# Side-chain replacements in a minibinder against zebrafish Maturin

A tyrosine on a strand of Maturin, from Danio rerio, marked the site studied here, together with a nearby isoleucine and alanine and a border of acidic residues. A 75-residue minibinder lay across it on the first two of its three helices.

Target sequence: MEFKELVDAAEKWCTGNPFDLIFAEDVDERRLDFYAEPGISFYVLCPDNLTGGTDNFHVWSESEDCLPFLQLAQDYISSCGKKTLLEVLDKVFRSFRPLLGLPDIDDDTFDQYHADVEEEPEPDHQQMGVSQQ

Starting binder: MSLRGYVFHILKRLFKRIRSRIRESPDSEDAEGYKALYKALWKAFRAFQRARNEEELERILERLIAIAEAFEALQ

In silico complex, binder last:
């Protein structure tokens, strides 16, 4: 799977997410960084031949406050079987829901919520609040 | 809108716009300019994630304005 396909998958995942997220790719490091207020920050390392297995995605954060929230995704990556980027991101997102003030939900509801909920064609000055100053 | 919210919004918009241009013409000579701006934007994003005060955010905003101006000049 090419890295550009992983970038496309990340963009789709962010569009289906109820949060206002930024992601950025680093092609040289094969790294995807994700950020959302109020300080959710993590990244994903994507190996060259990634389709799943033991040489899979690596999820980490340079923020110590975020590390406990990555445990579910880290455990999932370590489990048997091939994982996709979207499956990894869903585990990370599930873990961060309480920090974002969202209710905890079961897996079936969570999967439905991430289905094509809406596209993000935002005006640039309305994304972070009701109005500018 | 807070300064932090304003910078976040600009980052999000620039990532979307510059990424779109790279996708449209990935092998062109114009793509090298867009890729360089994307790298600069990525570095500003990393600084934004670490920013602790308005002084740092103002410096990041200055960088983003320069990136946005360079981006417009390429188009």
């Amino acid at each position: 799977m090419e890295f550009k396909e992983l970038v496309d998958a990340a963009e789709k995942w962010c569009t289906g997410n109820p949060f206002d997220l930024i992601f950025a790719e680093d092609v040289d490091e094969r790294r995807l960084d994700f950020y959302a207020e109020p300080g959710i920050s993590f990244y994903v390392l994507c190996p060259d031949n990634l389709t799943g297995g033991t040489d899979n995605f690596h999820v980490w954060s340079e923020s110590e406050d975020c590390l406990p929230f990555l445990q579910l995704a880290q455990d999932y990556i370590s489990s048997c079987g091939k994982k996709t980027l979207l499956e990894v991101l869903d585990k990370v997102f599930r873990s961060f829901r309480p920090l974002l003030g969202l209710p905890d939900i079961d897996d079936d509801t969570f999967d439905q919520y991430h289905a094509d909920v809406e596209e993000e064609p935002e005006p640039d000055h309305q994304q972070m609040g009701v109005s500018q100053q | 809108m807070s300064l932090r919210g304003y910078v976040f919004h600009i980052l999000k918009r620039l990532f979307k716009r510059i990424r779109s241009r790279i996708r449209e013409s990935p092998d062109s000579e114009d793509a090298e300019g867009y890729k360089a701006l994307y790298k600069a934007l990525w570095k500003a994003f990393r600084a934004f994630q670490r920013a602790r005060n308005e002084e740092e955010l103002e410096r990041i905003l200055e960088r983003l304005i320069a990136i946005a101006e360079a981006f417009e000049a390429l188009q």

All structures and effects below were computed, and none was confirmed by experiment.

At the start, binder F8, L11, F15, F45 and F48 covered the patch formed by target I22, A24 and Y35, while basic side chains paired with the surrounding acids.

## H9P/R23Q/Q49S

H9P/R23Q/Q49S was predicted to weaken binding greatly. Binder R23 had formed salt bridges with target D8 and E11, and binder Q49 had hydrogen-bonded to target S41. The variant could not be placed reliably. Proline may also have distorted helix 1.

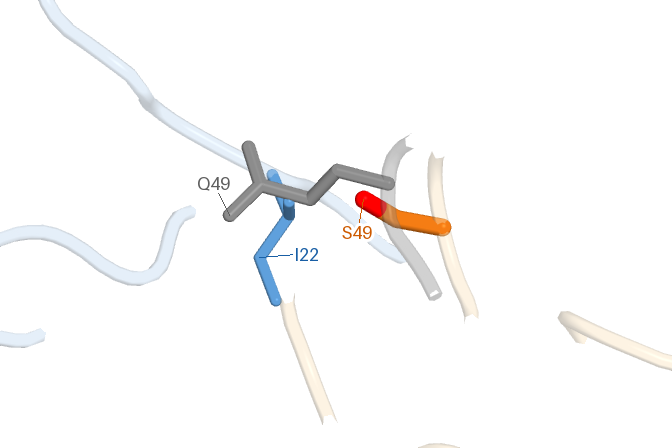
Q49S near target I22, with the old binder overlaid on the new pose, the old side chain gray, the new one orange and the target blue. These views use one predicted model apiece and draw its polar contacts as dashes; the text follows the consensus of the predictions, so the two can differ.

## G5V/H9L/K16Y/F48L

With G5V/H9L/K16Y/F48L, the modelled interaction became much weaker. Of the replaced residues, only F48 had made a steady contact, against target Y35. Losing that aromatic pairing may have mattered, but no dependable pose emerged to check the idea.

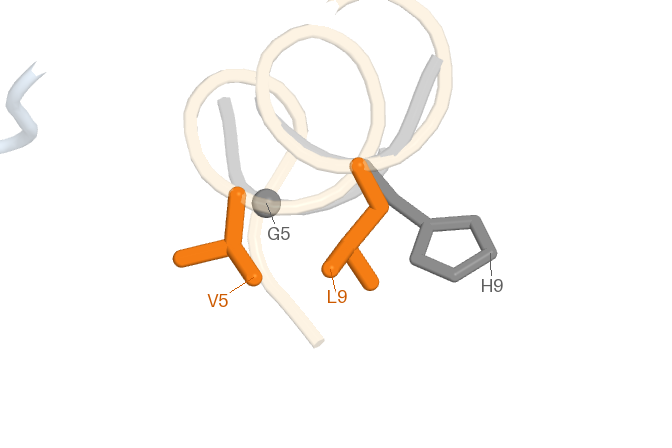
H9L and G5V in overlay, with no target residue close enough to draw.

## H9Y/F45I/Q49I

H9Y/F45I/Q49I was expected to reduce affinity. On binder helix 2, F45 had spanned target I22, A24, D33 and Y35, and Q49 had met target Y35 and S41. The new placement was uncertain; a branched isoleucine may cover such a broad surface less well than a ring.

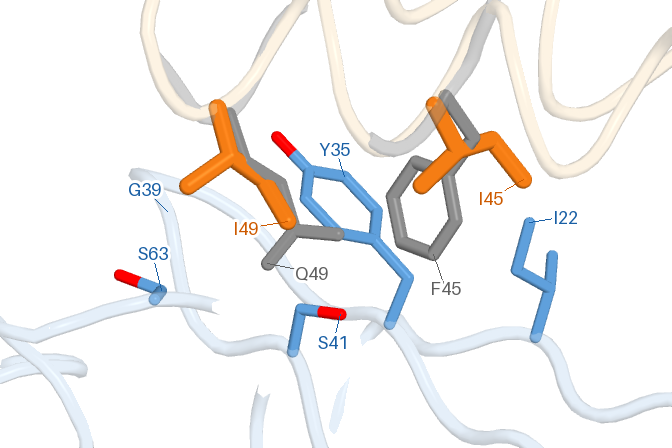
Q49I and F45I in overlay, near target I22, Y35 and S41.

## F8V/H9Y/L11F/F45I

The predicted effect of F8V/H9Y/L11F/F45I was strongly negative. Binder F8, L11 and F45 had all rested against target I22. Reshaping them together plausibly spoiled the hydrophobic fit, although the new contacts could not be determined.

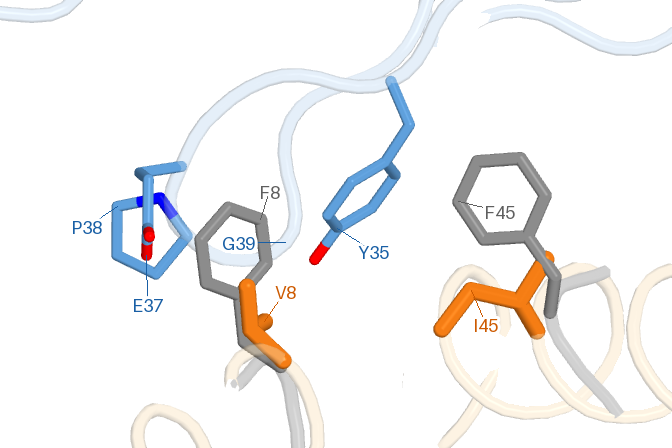
F8V and F45I in overlay, near target Y35 and E37.

## H9N/R13K/R46Y

H9N/R13K/R46Y was predicted to strengthen binding greatly and replaced the starting design as the running best. On helix 2, binder R46 had sat near the like charge of target R31, whereas the neutral Y46 hydrogen-bonded to target E62. Binder N9 only grazed target D20, and K13 made no steady contact. Elsewhere, binder K39 and W42 lost contact with target D28 and D26, respectively. The tyrosine may have helped, but its share was not isolated.

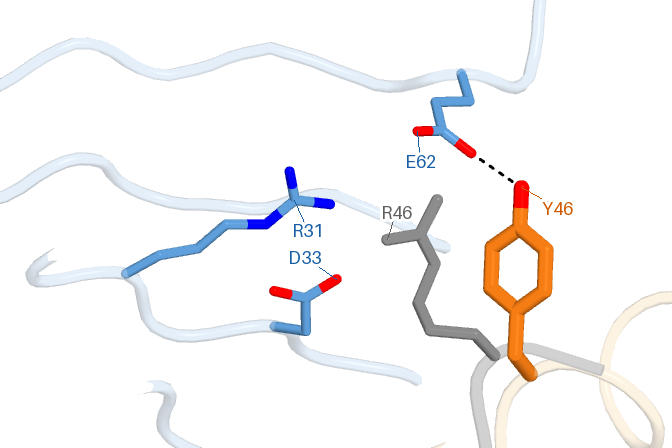
R46Y with target R31, D33 and E62.

## W42D/Y46R/Q49R/A68R

Against the new running best, W42D/Y46R/Q49R/A68R was expected to reduce affinity sharply. Binder W42 had lain against target A24 and D33, while binder Y46 and Q49 had supplied hydrogen bonds. No trustworthy pose resulted. Aspartate at 42 removed a large ring and may have been repelled by target D33.

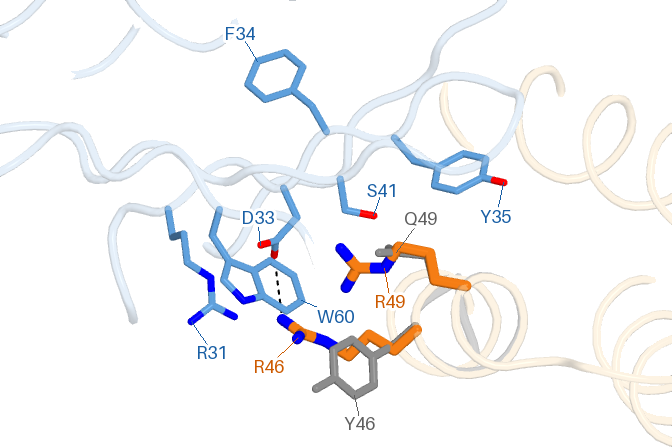
Q49R and Y46R in overlay, near target R31, D33, Y35 and S41.

## K16R/R19K/A36R

K16R/R19K/A36R made the modelled interaction far weaker. Binder R19, on helix 1, had engaged the backbone of target F23 and the charge of E25; the other two positions had no steady partners. With the new pose unresolved, the contacts did not reveal which replacement was responsible.

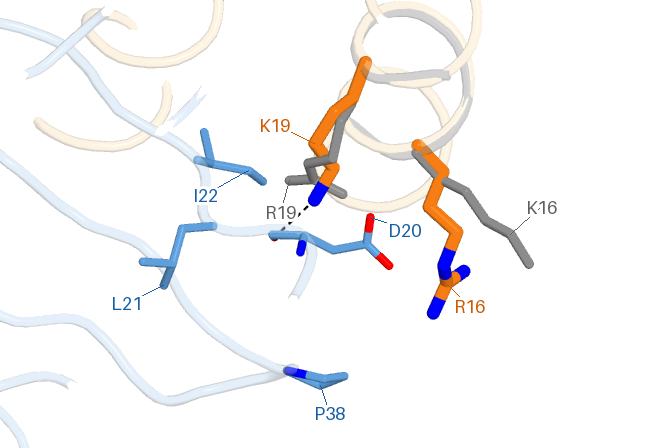
R19K and K16R in overlay, near target D20, L21 and I22.

## F8W/L11M/F15M/R19W

F8W/L11M/F15M/R19W was predicted to diminish binding severely. Binder F8 and F15 had both contacted target I22, and binder R19 had paired with target E25, a salt bridge tryptophan cannot make. The remodelled face of helix 1 may have fitted poorly, though its position remained uncertain.

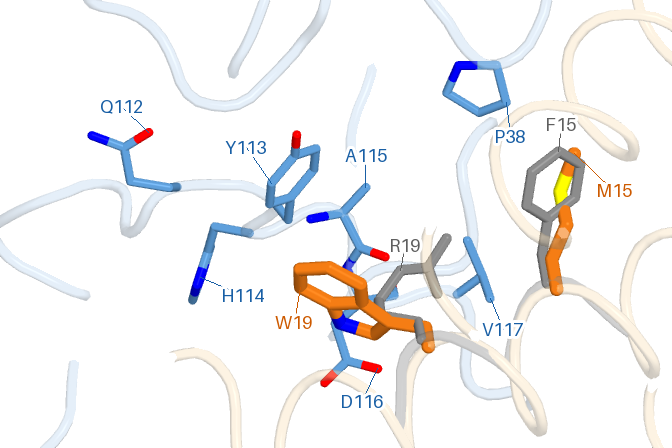
R19W and F15M in overlay, near target P38 and Q112 through V117.

## W42Y/Y46R/A68E

W42Y/Y46R/A68E was expected to enhance affinity and became the running best. Binder Y42 kept the tryptophan's contacts with target A24 and D33, added E25 and D26, and hydrogen-bonded to R31 and D33. A ring bearing a hydroxyl seemed suited to this polar edge.

The restored binder R46 was again near target R31, but now formed salt bridges with E29 and E62, which may have offset the repulsion. Binder E68, on helix 3, had no steady partner. Elsewhere, binder F45 and Q49 gained contact with target D33, and Q49 left target Y35.

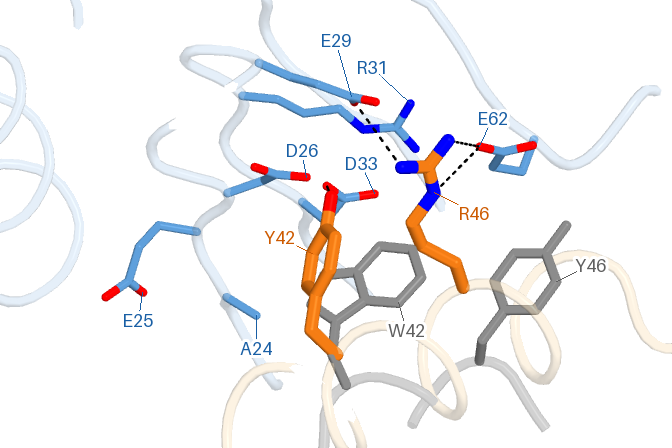
W42Y and Y46R with target A24, D26, E29, R31, D33 and E62.

## A31L/Q49K/E54D

The modelled interaction got weaker with A31L/Q49K/E54D. Binder Q49 had hydrogen-bonded to target D33 and S41. Lysine formed a salt bridge with D33 and touched Y35, but brought positive charge near target R31, which lost its hydrogen bond to binder Y42. Binder positions 31 and 54 made no steady contacts, so the lysine seemed the likeliest cause.

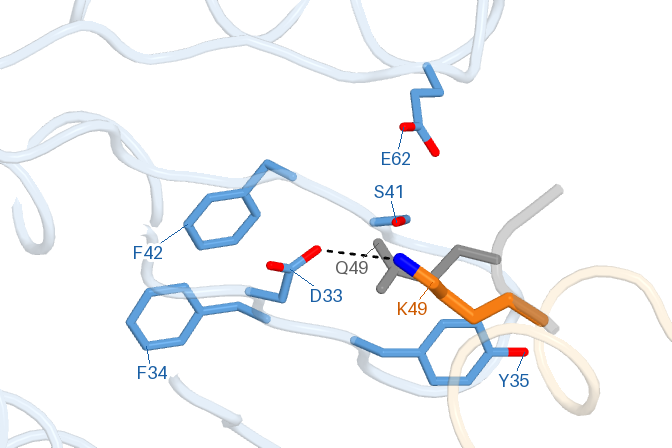
Q49K with target D33, Y35, S41 and E62.

## R4I/Y38A/F48Y

R4I/Y38A/F48Y had a negative predicted effect. Binder Y38, on helix 2, had hydrogen-bonded to both the backbone and side chain of target E25, and alanine kept neither bond. Binder Y48 stayed against target Y35 and added a hydrogen bond to E37, while position 4 made only glancing contact before and after. Losing the hold on E25, along with the salt bridge from binder R46 to target E29, may have outweighed the gain.

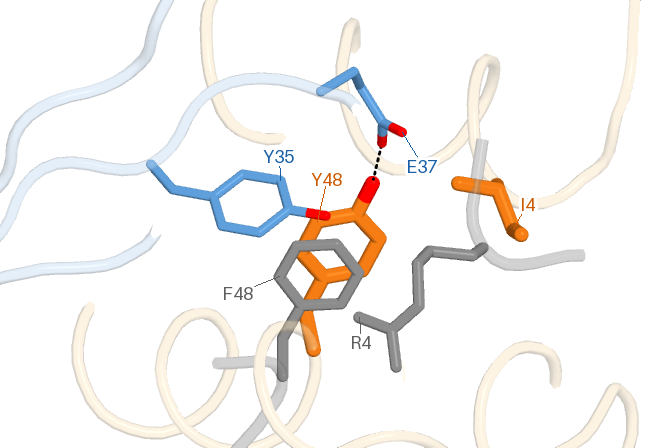
F48Y and R4I with target Y35 and E37.

## R19K/Y42L/Q49F

R19K/Y42L/Q49F left predicted binding essentially unchanged and was not carried forward. Binder L42 kept only the contact with target D26, losing the tyrosine's hydrogen bonds. Binder F49 traded hydrogen bonds for packing against target D33, Y35 and S41. Binder K19 still held target F23 and E25 and also reached E11. Gains and losses may have cancelled.

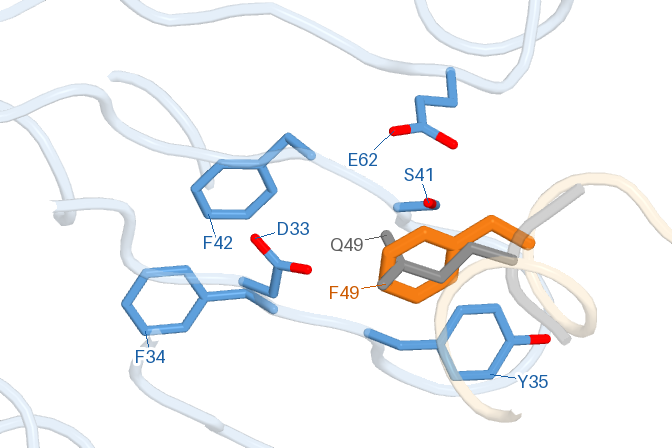
Q49F with target D33, Y35 and S41.

## M1Q/R19K/Q49K/E54D

The predicted effect of M1Q/R19K/Q49K/E54D was probably negative. Binder K19 switched its salt bridge from target E25 to E11, and positions 1 and 54 stayed out of steady contact. Binder K49 paired with target D33 and bonded to the backbones of F34 and F42, but again approached target R31. Once more binder Y42 lost its bond to R31, suggesting that lysine at 49 disturbed this network.

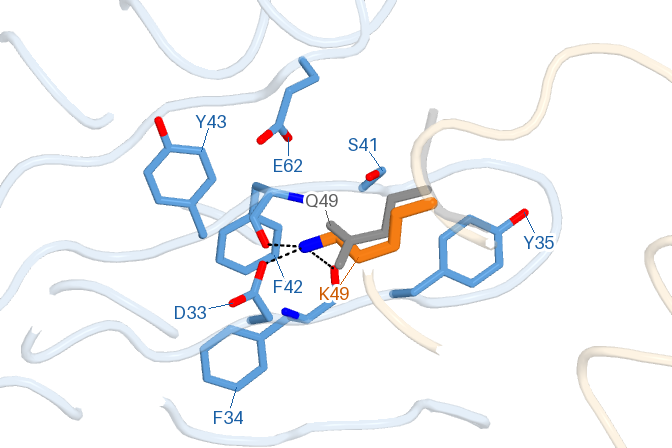
Q49K with target D33, F34, Y35, S41 and F42.

## G5T/N9R/R19K/S25T

G5T/N9R/R19K/S25T was predicted to boost binding and became the running best. Where glycine had offered no side chain, binder T5 on helix 1 nestled against target E37 and hydrogen-bonded to it. Binder K19 preserved the bond to the target F23 backbone and the salt bridge to E25, and binder L11 settled against target I22. Binder R9 and T25 had no steady partners. T5 was the most visible gain, though it was never tested alone.

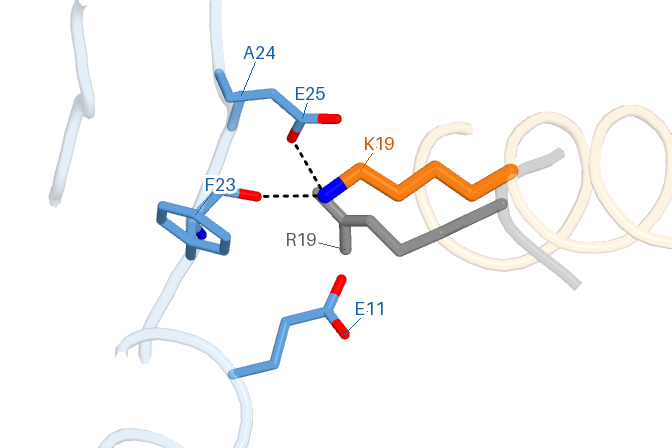
R19K with target E11, F23, A24 and E25.

## T5R/L11I/Y42K/R50S

With T5R/L11I/Y42K/R50S, the modelled interaction probably got weaker. Binder R5 formed a salt bridge with target E37, and binder I11 stayed on target I22. However, binder K42 exchanged the tyrosine's packing and hydrogen bonds for a salt bridge to target D26, and binder S50 lost the arginine's salt bridge to target E62. The new charge pairs apparently did not make up the difference.

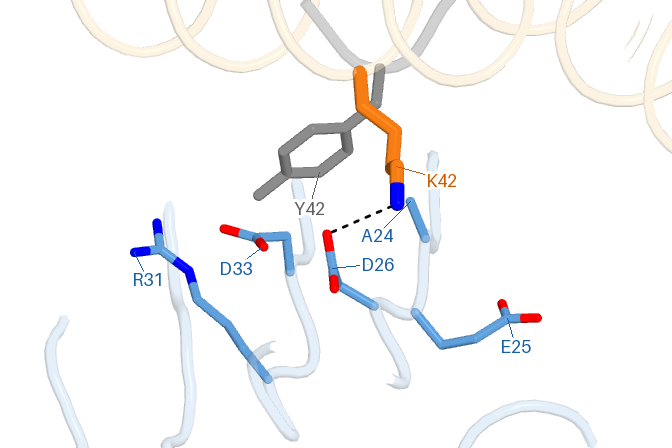
Y42K with target A24, D26, R31 and D33.

## F8N/Y38V/F45L/R50H

F8N/Y38V/F45L/R50H was predicted to weaken binding by a large margin. Binder F8 and F45 had covered target I22 and Y35, while binder Y38 and R50 had held target E25 and E62. No reliable pose was found, plausibly because central packing and polar contacts were stripped together.

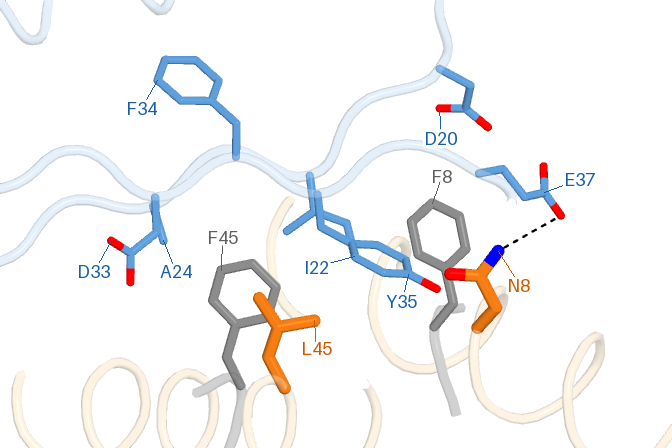
F8N and F45L in overlay, near target I22, A24, D33 and Y35.

## The resulting design and what Maturin favored

The best design overall came from the G5T/N9R/R19K/S25T variant. It differed from the start by G5T/H9R/R13K/R19K/S25T/W42Y/A68E, and its confidently modelled interaction was far stronger.

Final binder: MSLRTYVFRILKKLFKRIKSRIRETPDSEDAEGYKALYKALYKAFRAFQRARNEEELERILERLIAIEEAFEALQ

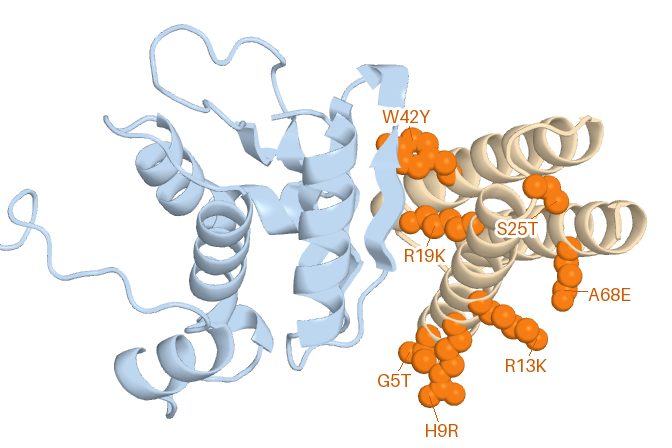
The final complex, with the target pale blue, the binder pale orange and side chains that differ from the start as orange spheres.

The predictions favored a hydrophobic center of binder F8, L11, F15, F45 and F48 over target I22, A24 and Y35. Every variant that altered this group fared worse or probably worse, although other replacements always came along.

Around that center, they favored hydrogen-bonding side chains: binder T5 toward target E37, Y38 toward E25, Y42 toward R31 and D33, and Q49 toward D33 and S41. Phenylalanine at 49 with leucine at 42 was tolerated in one combination. Positive charge suited binder position 19, facing target E25, and positions 46 and 50, facing target E62.

The predictions argued against shrinking the central rings, removing binder Y38, charging position 42, or placing a basic residue at 49 near target R31. Each caution rested on combined replacements and remained an inference.